# Redesigning an antibody against a HicB family antitoxin

The target was a type II toxin-antitoxin system HicB family antitoxin from Methanomicrobiales: MQNKYPIEIFYSHDDEGYISIAPDLSGCSAFGETEEKALSEVKIAIALWIEAALGEGRTVPEPSNRTILDKIIAYQKASVI

The starting antibody Fv, numbered sequentially along each chain, was: VH: QVQLVQSGAEVKKPGSSVKVSCKASGGSISSNSISWVRQAPGQGLEWMGWIIPSEGKINYAQKFQGRVIITADESSNTAYMELNSLKSEDTAVYYCAKALYPFAASPLGYYTEILRIWGQGTMVTVSS VL: DIVLTQTPLSLPVSLGDQASISCRSSQSFQNLLELLAIHWYLQKPGQSPKLLIYKVSDRKSGVPDRFSGSGSGTDFTLKISRVEAEDLGVYFCSQGLYRPPYTFGAGTKLELK

Computed backbone of the complex, before any changes:
Amino acid sequence: MQNKYPIEIFYSHDDEGYISIAPDLSGCSAFGETEEKALSEVKIAIALWIEAALGEGRTVPEPSNRTILDKIIAYQKASVI
Amino acid sequence: QVQLVQSGAEVKKPGSSVKVSCKASGGSISSNSISWVRQAPGQGLEWMGWIIPSEGKINYAQKFQGRVIITADESSNTAYMELNSLKSEDTAVYYCAKALYPFAASPLGYYTEILRIWGQGTMVTVSS
Amino acid sequence: DIVLTQTPLSLPVSLGDQASISCRSSQSFQNLLELLAIHWYLQKPGQSPKLLIYKVSDRKSGVPDRFSGSGSGTDFTLKISRVEAEDLGVYFCSQGLYRPPYTFGAGTKLELK
Repeated sequence: MQNKYPIEIFYSHDDEGYISIAPDLSGCSAFGETEEKALSEVKIAIALWIEAALGEGRTVPEPSNRTILDKIIAYQKASVI
Repeated sequence: QVQLVQSGAEVKKPGSSVKVSCKASGGSISSNSISWVRQAPGQGLEWMGWIIPSEGKINYAQKFQGRVIITADESSNTAYMELNSLKSEDTAVYYCAKALYPFAASPLGYYTEILRIWGQGTMVTVSS
Repeated sequence: DIVLTQTPLSLPVSLGDQASISCRSSQSFQNLLELLAIHWYLQKPGQSPKLLIYKVSDRKSGVPDRFSGSGSGTDFTLKISRVEAEDLGVYFCSQGLYRPPYTFGAGTKLELK
């Protein structure tokens, strides 16, 4: 299944590995000792999150739009001046 | 590297209490759960409870409910387990263990508890 | 409570042997949750337990690739392809899925013949 949700991956010194989260889905997180493993694990967490929400009649939030990317592009264009 | 260092061995009489400390170094006590697990001589491992210091959440195994108190002091980076009304069958090595960052898939959450870092253990002997 | 039954309780080996340790759960883990269910620890004599394998098949950093985990449903297995002296000790499976209490198997002692 192809994931549509933004994913954040960052290193955690305390956990000595990578934490992954899906910010649009409250309580959706995973861990991996590599970025690649953290990515694959959070995709599983996303699928389970959506399954649980649908089974409980909860609303599944829509994936975030590209708001942060659009701000970065605008900044980059302003810097060319 | 994260390490957990526990307080020293204790000898107690039945009916008394023990409080074991677990100090973290190289990392924070508050980033994940801290579990307490005991092992009676020649026996297996028995989970007693956990604390999530950053959220102030605590969970006790039903067997120990009412006798165990798990706390944390973030300022000293130390967790504590107090076991009250000691009996001879409470003789065991008591371990603290820090969990990996949890896999979580909902606010109602599928969670899996994985004990990554273990303290050295604290022998508690209860004898009359 | 979920009961984890380990077999064998004692596993005598020669160095270089393949070893296989079974952990059977009293309840099946449904859907993708079975991929997360079982963790393996090694306790060497006089030491605290150490994490070896988590979420069925993931090796902890620094664990040699001669260790492998597998399983599904109720049946989970730890294999050691070539036993070395440093592998001797007691192996515990555990589960920590859903709700407490989190439970451990009784242990399997890997020892020299």

Every structure and every gain, loss or tie described here was estimated by computation, not measured.

## 1. VL S61R

VL S61, in CDR-L2, hydrogen-bonded through its backbone to target E33. Replacing it with arginine was expected to leave affinity about the same, so the parent sequence stayed. Arginine made the same backbone bond and formed no salt bridge, which probably explains the tie.

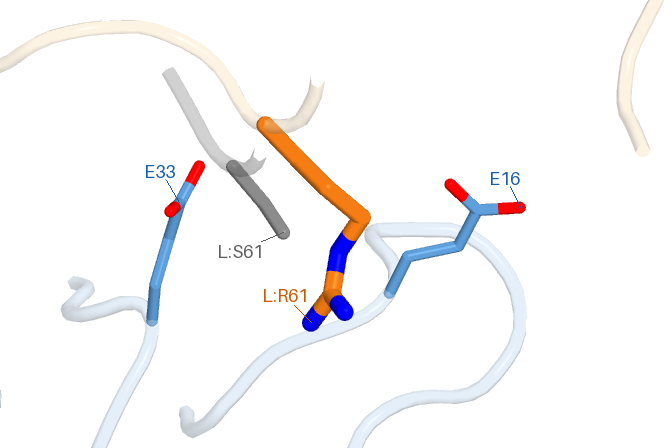
VL S61R near target E16 and E33, with the old side chain gray, the new one orange and target residues blue. These views use one predicted model apiece and draw its polar contacts as dashes; the text counts only contacts that most of the models share.

## 2. VH L100V, S106T and P107Y

In CDR-H3, VH L100 rested against target F31, S106 shared a backbone hydrogen bond with target G27, and P107 touched target S26 and W49. The three replacements together were expected to hurt, and were dropped. The mutant could not be placed reliably on the target. Trading proline's rigid ring for a large aromatic may have disturbed the loop, but no replacement was tested alone.

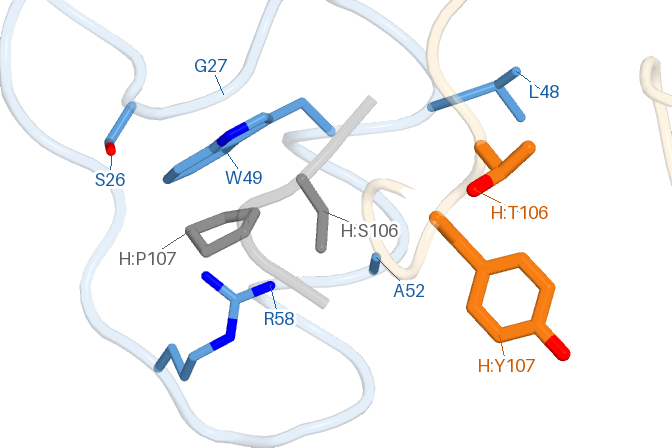
VH P107Y and S106T laid onto the parent's pose, near target S26, G27 and W49.

## 3. VH S106K and VL Y54E

VH S106, the backbone partner of target G27, became lysine, while framework residue VL Y54, which grazed target F31 and E33, became glutamate. This pair was expected to reduce affinity and was discarded. Its binding position was uncertain. Lysine might have crowded the loop, or glutamate might have been repelled by target E33.

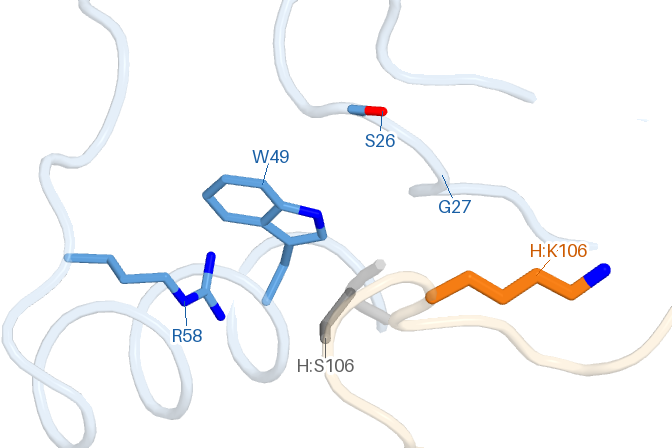
VH S106K near target S26, G27, W49 and R58.

## 4. VH I52K, VH L108F and VL N31L

VH I52, in CDR-H2, had no consistent contact with the target. VH L108, in CDR-H3, only brushed target E56 and R58, and VL N31, in CDR-L1, brushed target E51. The combination was expected to enhance affinity greatly and became the parent sequence.

VH F108 lay against target A52, E56 and R58, while the new lysine and leucine made no lasting contacts. VH A105 gained a backbone bond to target G27 and VH P107 reached target A53, although VL L32 lost target I44. The broad phenyl ring plausibly covered surface that leucine could hardly reach, but its share of the gain was not isolated.

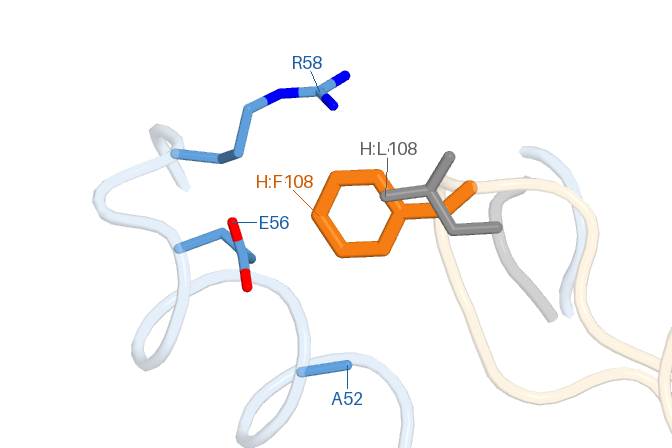
VH L108F with target A52, E56 and R58.

## 5. VH K98L and R116Y

These residues sat at opposite ends of CDR-H3. VH K98 lightly touched target D14, while VH R116 bonded to the D14 backbone, lay against target D15 and formed a salt bridge with target E16. Replacing both was expected to hurt badly, and the parent sequence was kept. No dependable model of the complex emerged. Removing positive charge beside this acidic stretch was the likely cause.

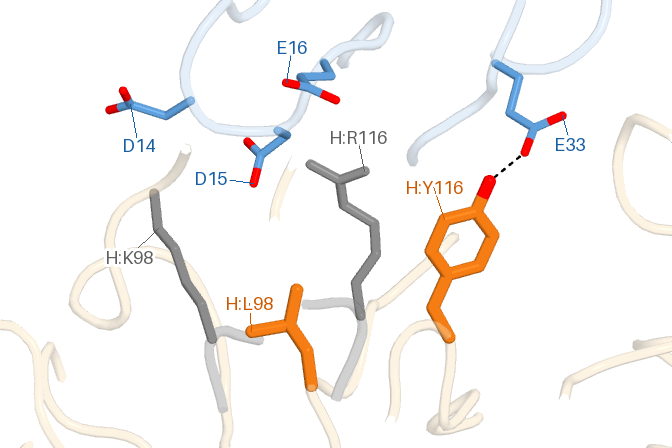
VH R116Y and K98L near target D14, D15, E16 and E33.

## 6. VH P102L

The backbone of VH P102, in CDR-H3, hydrogen-bonded to target S29. Leucine here was expected to reduce affinity sharply and was not adopted. It only skimmed target S29 and A30, and the bond from VH A105 to target G27 also disappeared, though VL L33 gained contact with target L48. With these neighbors, proline probably helped align the loop with the target's strand.

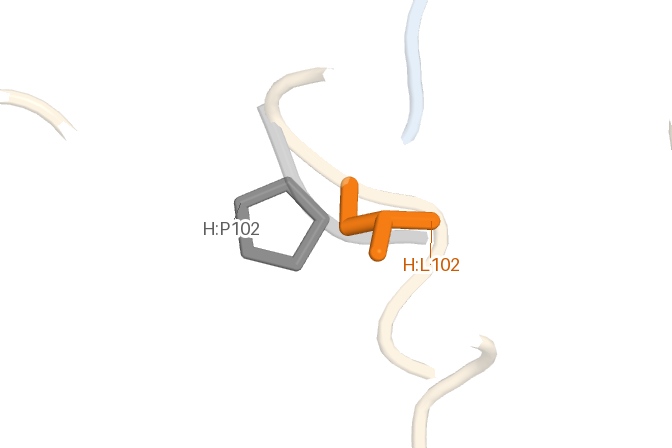
VH P102L, with no target residue close enough to be drawn.

## 7. VH K52I, Y101R and F108L

This mutant restored the starting residues at VH K52, which had no regular target contact, and VH F108, which covered target A52, E56 and R58. It also replaced VH Y101, which touched target I19 and S29 and bonded through its backbone to target D15. The set was expected to hurt severely and was dropped. Its placement was unreliable, possibly because two contacting aromatic rings were removed at once.

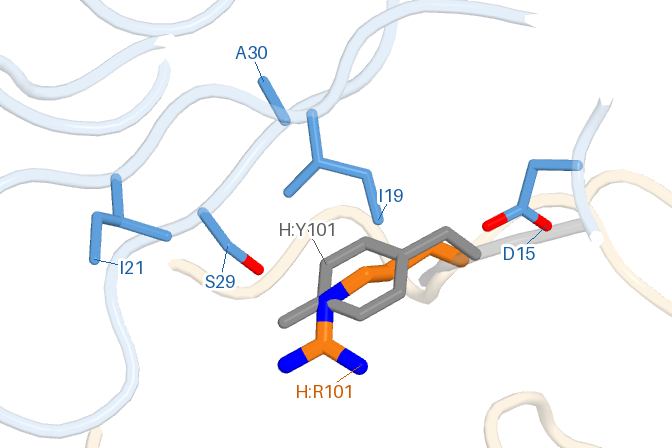
VH Y101R near target D15, I19 and S29.

## 8. VL R99N

VL R99, in CDR-L3, made no persistent contact with the target. Asparagine was expected to enhance affinity, and it joined the parent sequence. It made no persistent contact either, so the interface offered no explanation.

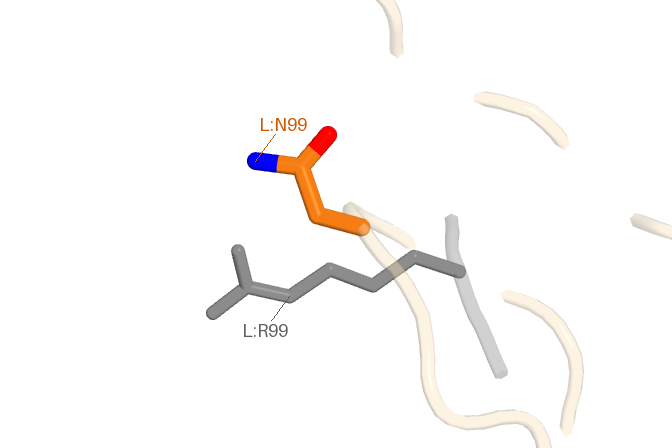
VL R99N, with no target residue within drawing range.

## 9. VH A104W

VH A104, in CDR-H3, paired backbone to backbone with target S29. Tryptophan was expected to hurt, so alanine stayed. The new residue kept that bond and leaned on target G27, but VH A105 lost its own bond to G27. The large ring may have been awkward to fit beside the strand.

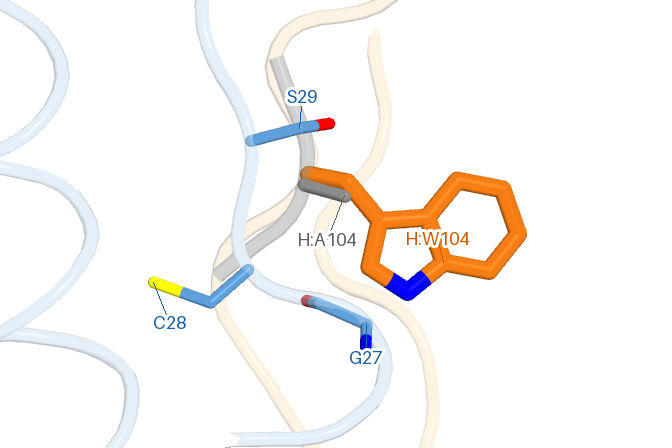
VH A104W beside target G27, C28 and S29.

## 10. VH F103Y and A104W

VH F103 nestled among target A30, E41, I44, A45 and L48, next to VH A104, the backbone partner of target S29. Replacing both was expected to reduce affinity substantially, and neither replacement was kept.

Tyrosine bonded to the backbone of target E41 and A45 but lost I44 and L48. Tryptophan again touched target G27, and VH L100 reached target D15, yet both VH A105 and S106 lost their bonds to G27. The penalty exceeded that of tryptophan alone, suggesting that the added hydroxyl fitted poorly in this version of the loop.

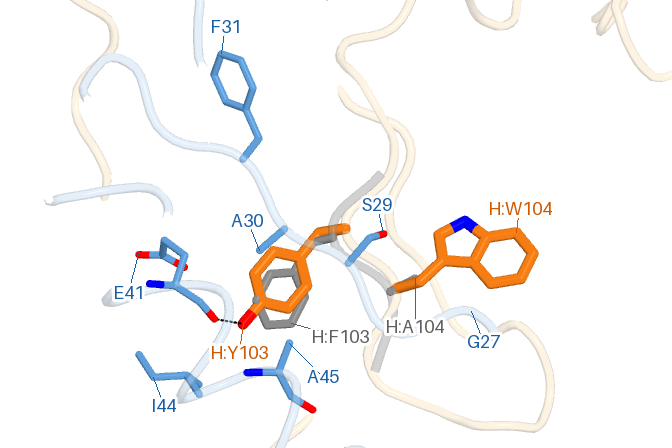
VH F103Y and A104W with target G27, S29, E41, I44 and A45.

## 11. VH P102K, VH S106D and VL Y54L

VH P102 and S106 made backbone bonds to target S29 and G27, respectively, and VL Y54 just reached target F31. With all three replaced, a large reduction in affinity was expected, and the parent sequence stood. The complex could not be modelled with confidence. New charges at two strand-binding positions may have unsettled CDR-H3.

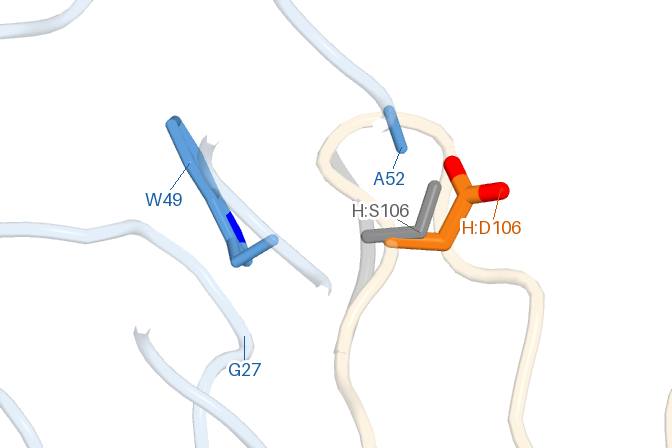
VH S106D near target G27, W49 and A52.

## 12. VH P102L, F103Y and A105L

VH P102 bonded to target S29, and VH F103 sat between target A30 and the helix running through E41 to L48. VH A105 touched target A45 and L48 and made backbone bonds to target G27 and W49. Together, these replacements were expected to help, and all entered the parent sequence.

VH L102 now paired its backbone with target F31. VH Y103 hydrogen-bonded to target E41 while keeping A30, I44 and A45, and VH L105 lay against target L48 and W49. VH L100 and P107 added contacts, whereas VH Y101 lost its hold on target D15, I19 and S29. Since P102L and F103Y had each appeared in unfavorable mutants, the loop had probably settled into a different fit, perhaps supported by the larger hydrophobic side chain at VH 105.

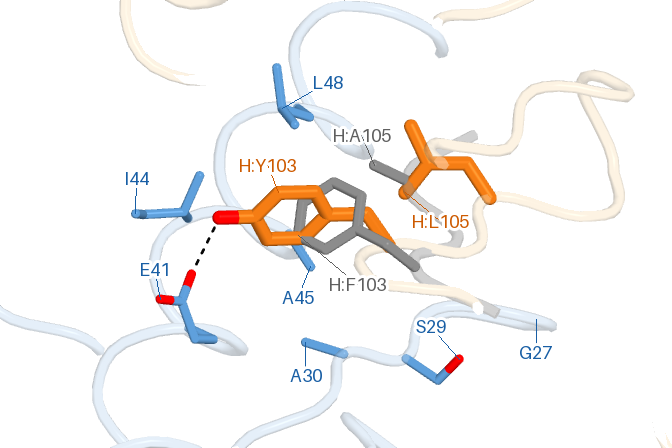
VH F103Y and A105L with target A30, E41, I44, A45 and L48.

## 13. VH Y110N and VL S61N

VH Y110, in CDR-H3, rested on target A52, and VL S61 held its backbone bond to target E33. The two asparagines were expected to hurt considerably and were not retained. VL N61 added a side-chain bond to target E33, but VH N110 lost contact, and VH Y103, L105 and P107 lost target I44, W49 and G27, respectively. The tyrosine may have braced the loop, though it was never replaced alone.

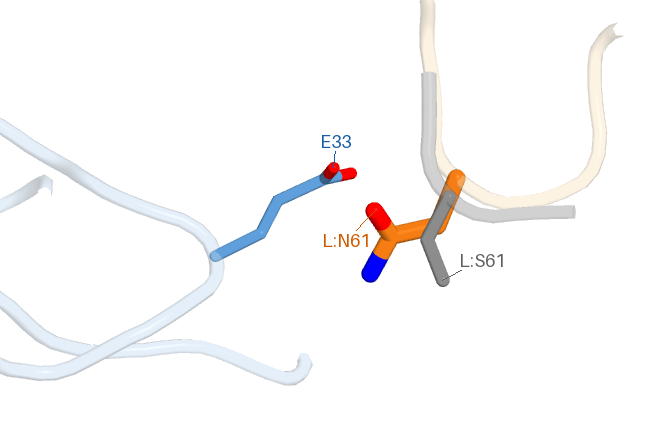
VL S61N with target E33.

## 14. VH S28T, Y103F and P107S

VH S28, in CDR-H1, bonded through its backbone to target D14. VH Y103 hydrogen-bonded to target E41, and VH P107 touched target S26 and G27, with a backbone bond to target R58. This mutant was expected to reduce affinity steeply and was set aside.

VH T28 gained a bond to target D14, and VH S107 gained bonds to target S26 and W49. However, VH F103 gave up target E41 and I44 while touching L48, and VL S61 lost target E33. The new bonds apparently could not offset the lost contacts or proline's rigidity.

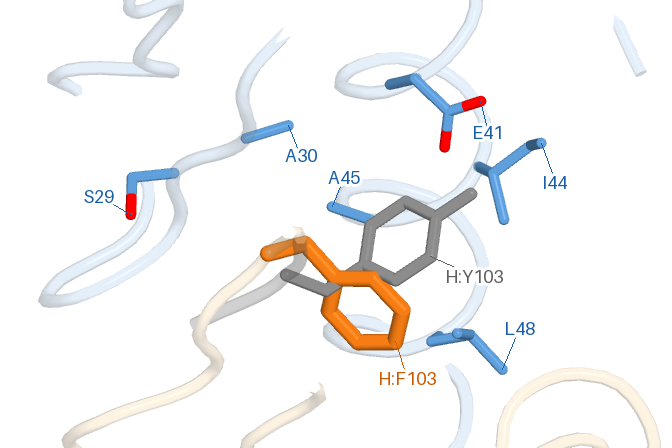
VH Y103F with target A30, E41, I44, A45 and L48.

## 15. VH I114V and VL L35V

Neither VH I114, in CDR-H3, nor VL L35, in CDR-L1, touched the target consistently. Shortening both to valine was expected to help, and this became the parent sequence. The valines made no regular target contacts either, leaving the gain unexplained.

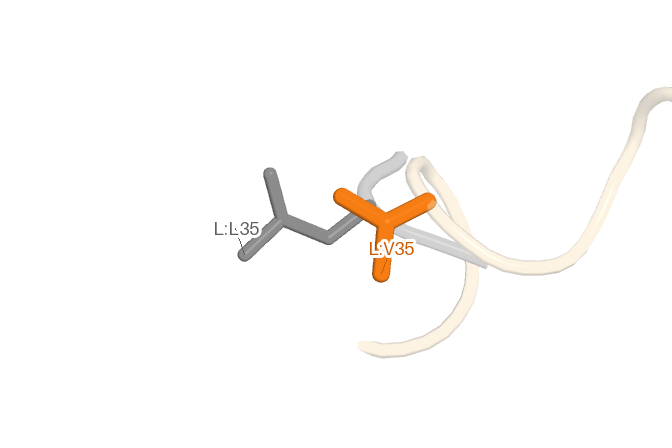
VL L35V, with no target residue near enough to show.

## 16. VH L100N, S106D and I117S

Within CDR-H3, VH L100 lay against target D15 and F31, S106 paired with target G27, and I117 grazed target D14. Making all three more polar was expected to hurt greatly, so the parent sequence remained.

VH N100 hydrogen-bonded to target D15 but lost F31, VH D106 kept the G27 bond, and VH S117 made no firm contact. VH R116 gained a salt bridge to target E33 but lost its bond to D14. VH V2 and Y110 also lost contacts, and VL K55 neared the like-charged target K37. Uncovering the hydrophobic F31 plausibly contributed.

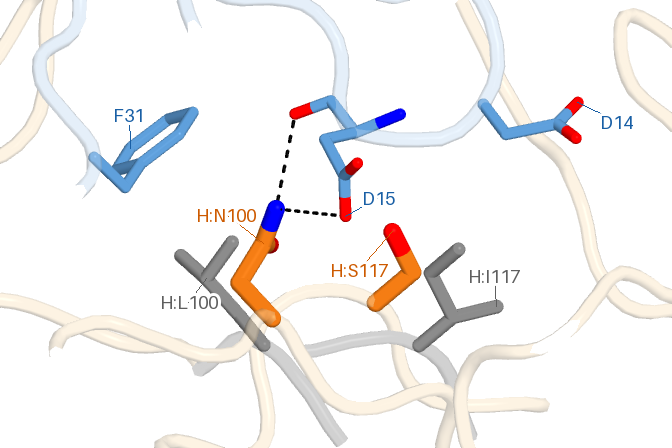
VH L100N and I117S near target D14, D15 and F31.

## 17. VH P53A, VH A104V and VL E34G

VH P53, in CDR-H2, and VL E34, in CDR-L1, had no stable target contacts, while VH A104 paired with target S29. The replacements were expected neither to help nor to hurt appreciably, and were not carried forward. Valine preserved the backbone bond, and VL L33 picked up target A47. A modest increase in size at VH 104 seemed tolerable, at least in this combination.

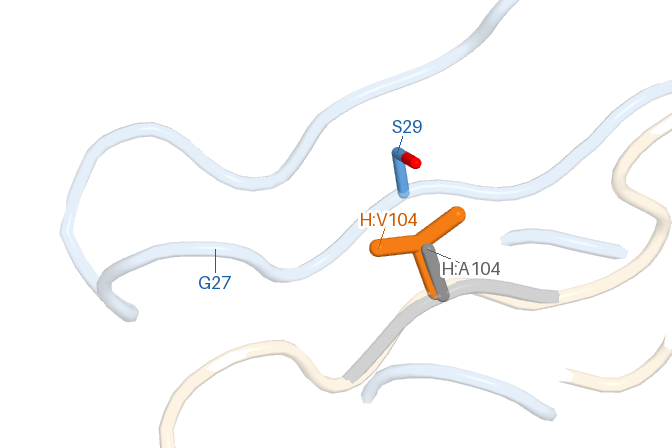
VH A104V beside target G27 and S29.

## 18. VH A104W

Tryptophan was tried again at VH A104, still the backbone partner of target S29, now in the remodelled loop. It was expected to reduce affinity markedly, and alanine was retained. The S29 bond survived and VH L105 gained target C28, so the contacts did not explain the loss. Bulk remained a plausible cause, since every mutant with tryptophan here had fared poorly.

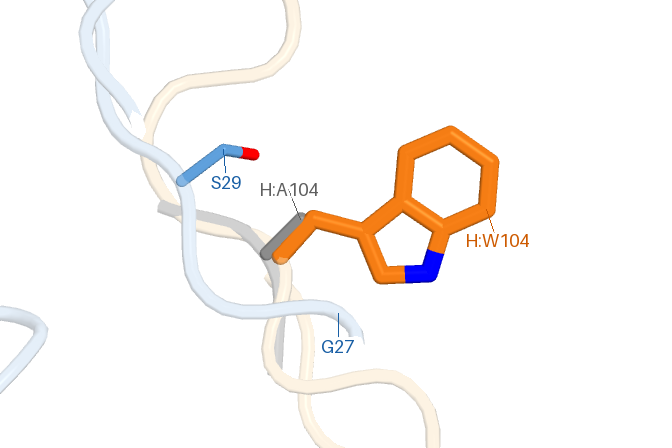
VH A104W next to target G27 and S29.

## What this target wants from a binder

The best design was mutant 15, carrying VH I52K, P102L, F103Y, A105L, L108F and I114V, with VL N31L, L35V and R99N. Its interface was confidently modelled, and it was expected to enhance affinity greatly over the start.

Its sequence was: VH: QVQLVQSGAEVKKPGSSVKVSCKASGGSISSNSISWVRQAPGQGLEWMGWIKPSEGKINYAQKFQGRVIITADESSNTAYMELNSLKSEDTAVYYCAKALYLYALSPFGYYTEVLRIWGQGTMVTVSS VL: DIVLTQTPLSLPVSLGDQASISCRSSQSFQLLLEVLAIHWYLQKPGQSPKLLIYKVSDRKSGVPDRFSGSGSGTDFTLKISRVEAEDLGVYFCSQGLYNPPYTFGAGTKLELK

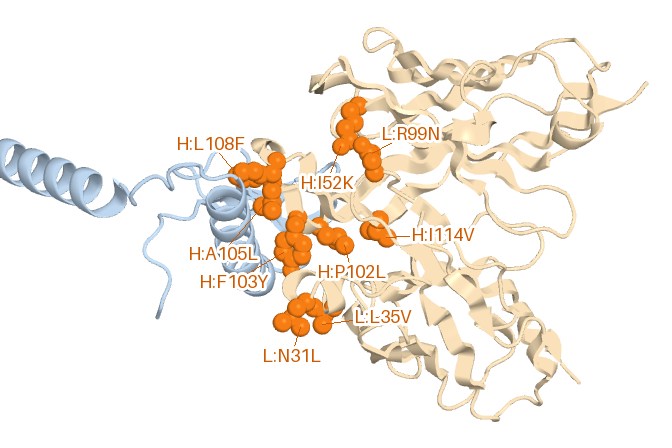
The whole final complex, with the target pale blue, the binder pale orange and side chains that differ from the start as orange spheres.

The predictions favored a CDR-H3 that ran along the target's strand, with the backbones of VH L102, A104 and S106 bonded to target F31, S29 and G27. A small side chain suited VH 104. Serine at VH 106 and proline at VH 107 were never bettered, although both were only replaced in combinations.

Around that backbone, the favored side chains were hydrophobic or aromatic: VH L100 on target F31, VH L105 on target A45, L48 and W49, and VH F108 and Y110 around target A52. VH Y103 combined helix contacts with a hydrogen bond to target E41, but was favored only alongside VH L102 and L105.

The acidic patches called for positive or polar partners. VH K98 and R116 formed salt bridges with target D14 and E16, VH S28, S31 and N32 bonded to target D14 or D15, and VL K55 paired with target E41.

The predictions argued against tryptophan at VH 104, stripping the basic residues from CDR-H3, and trading its hydrophobic contacts or proline rigidity for extra hydrogen bonds.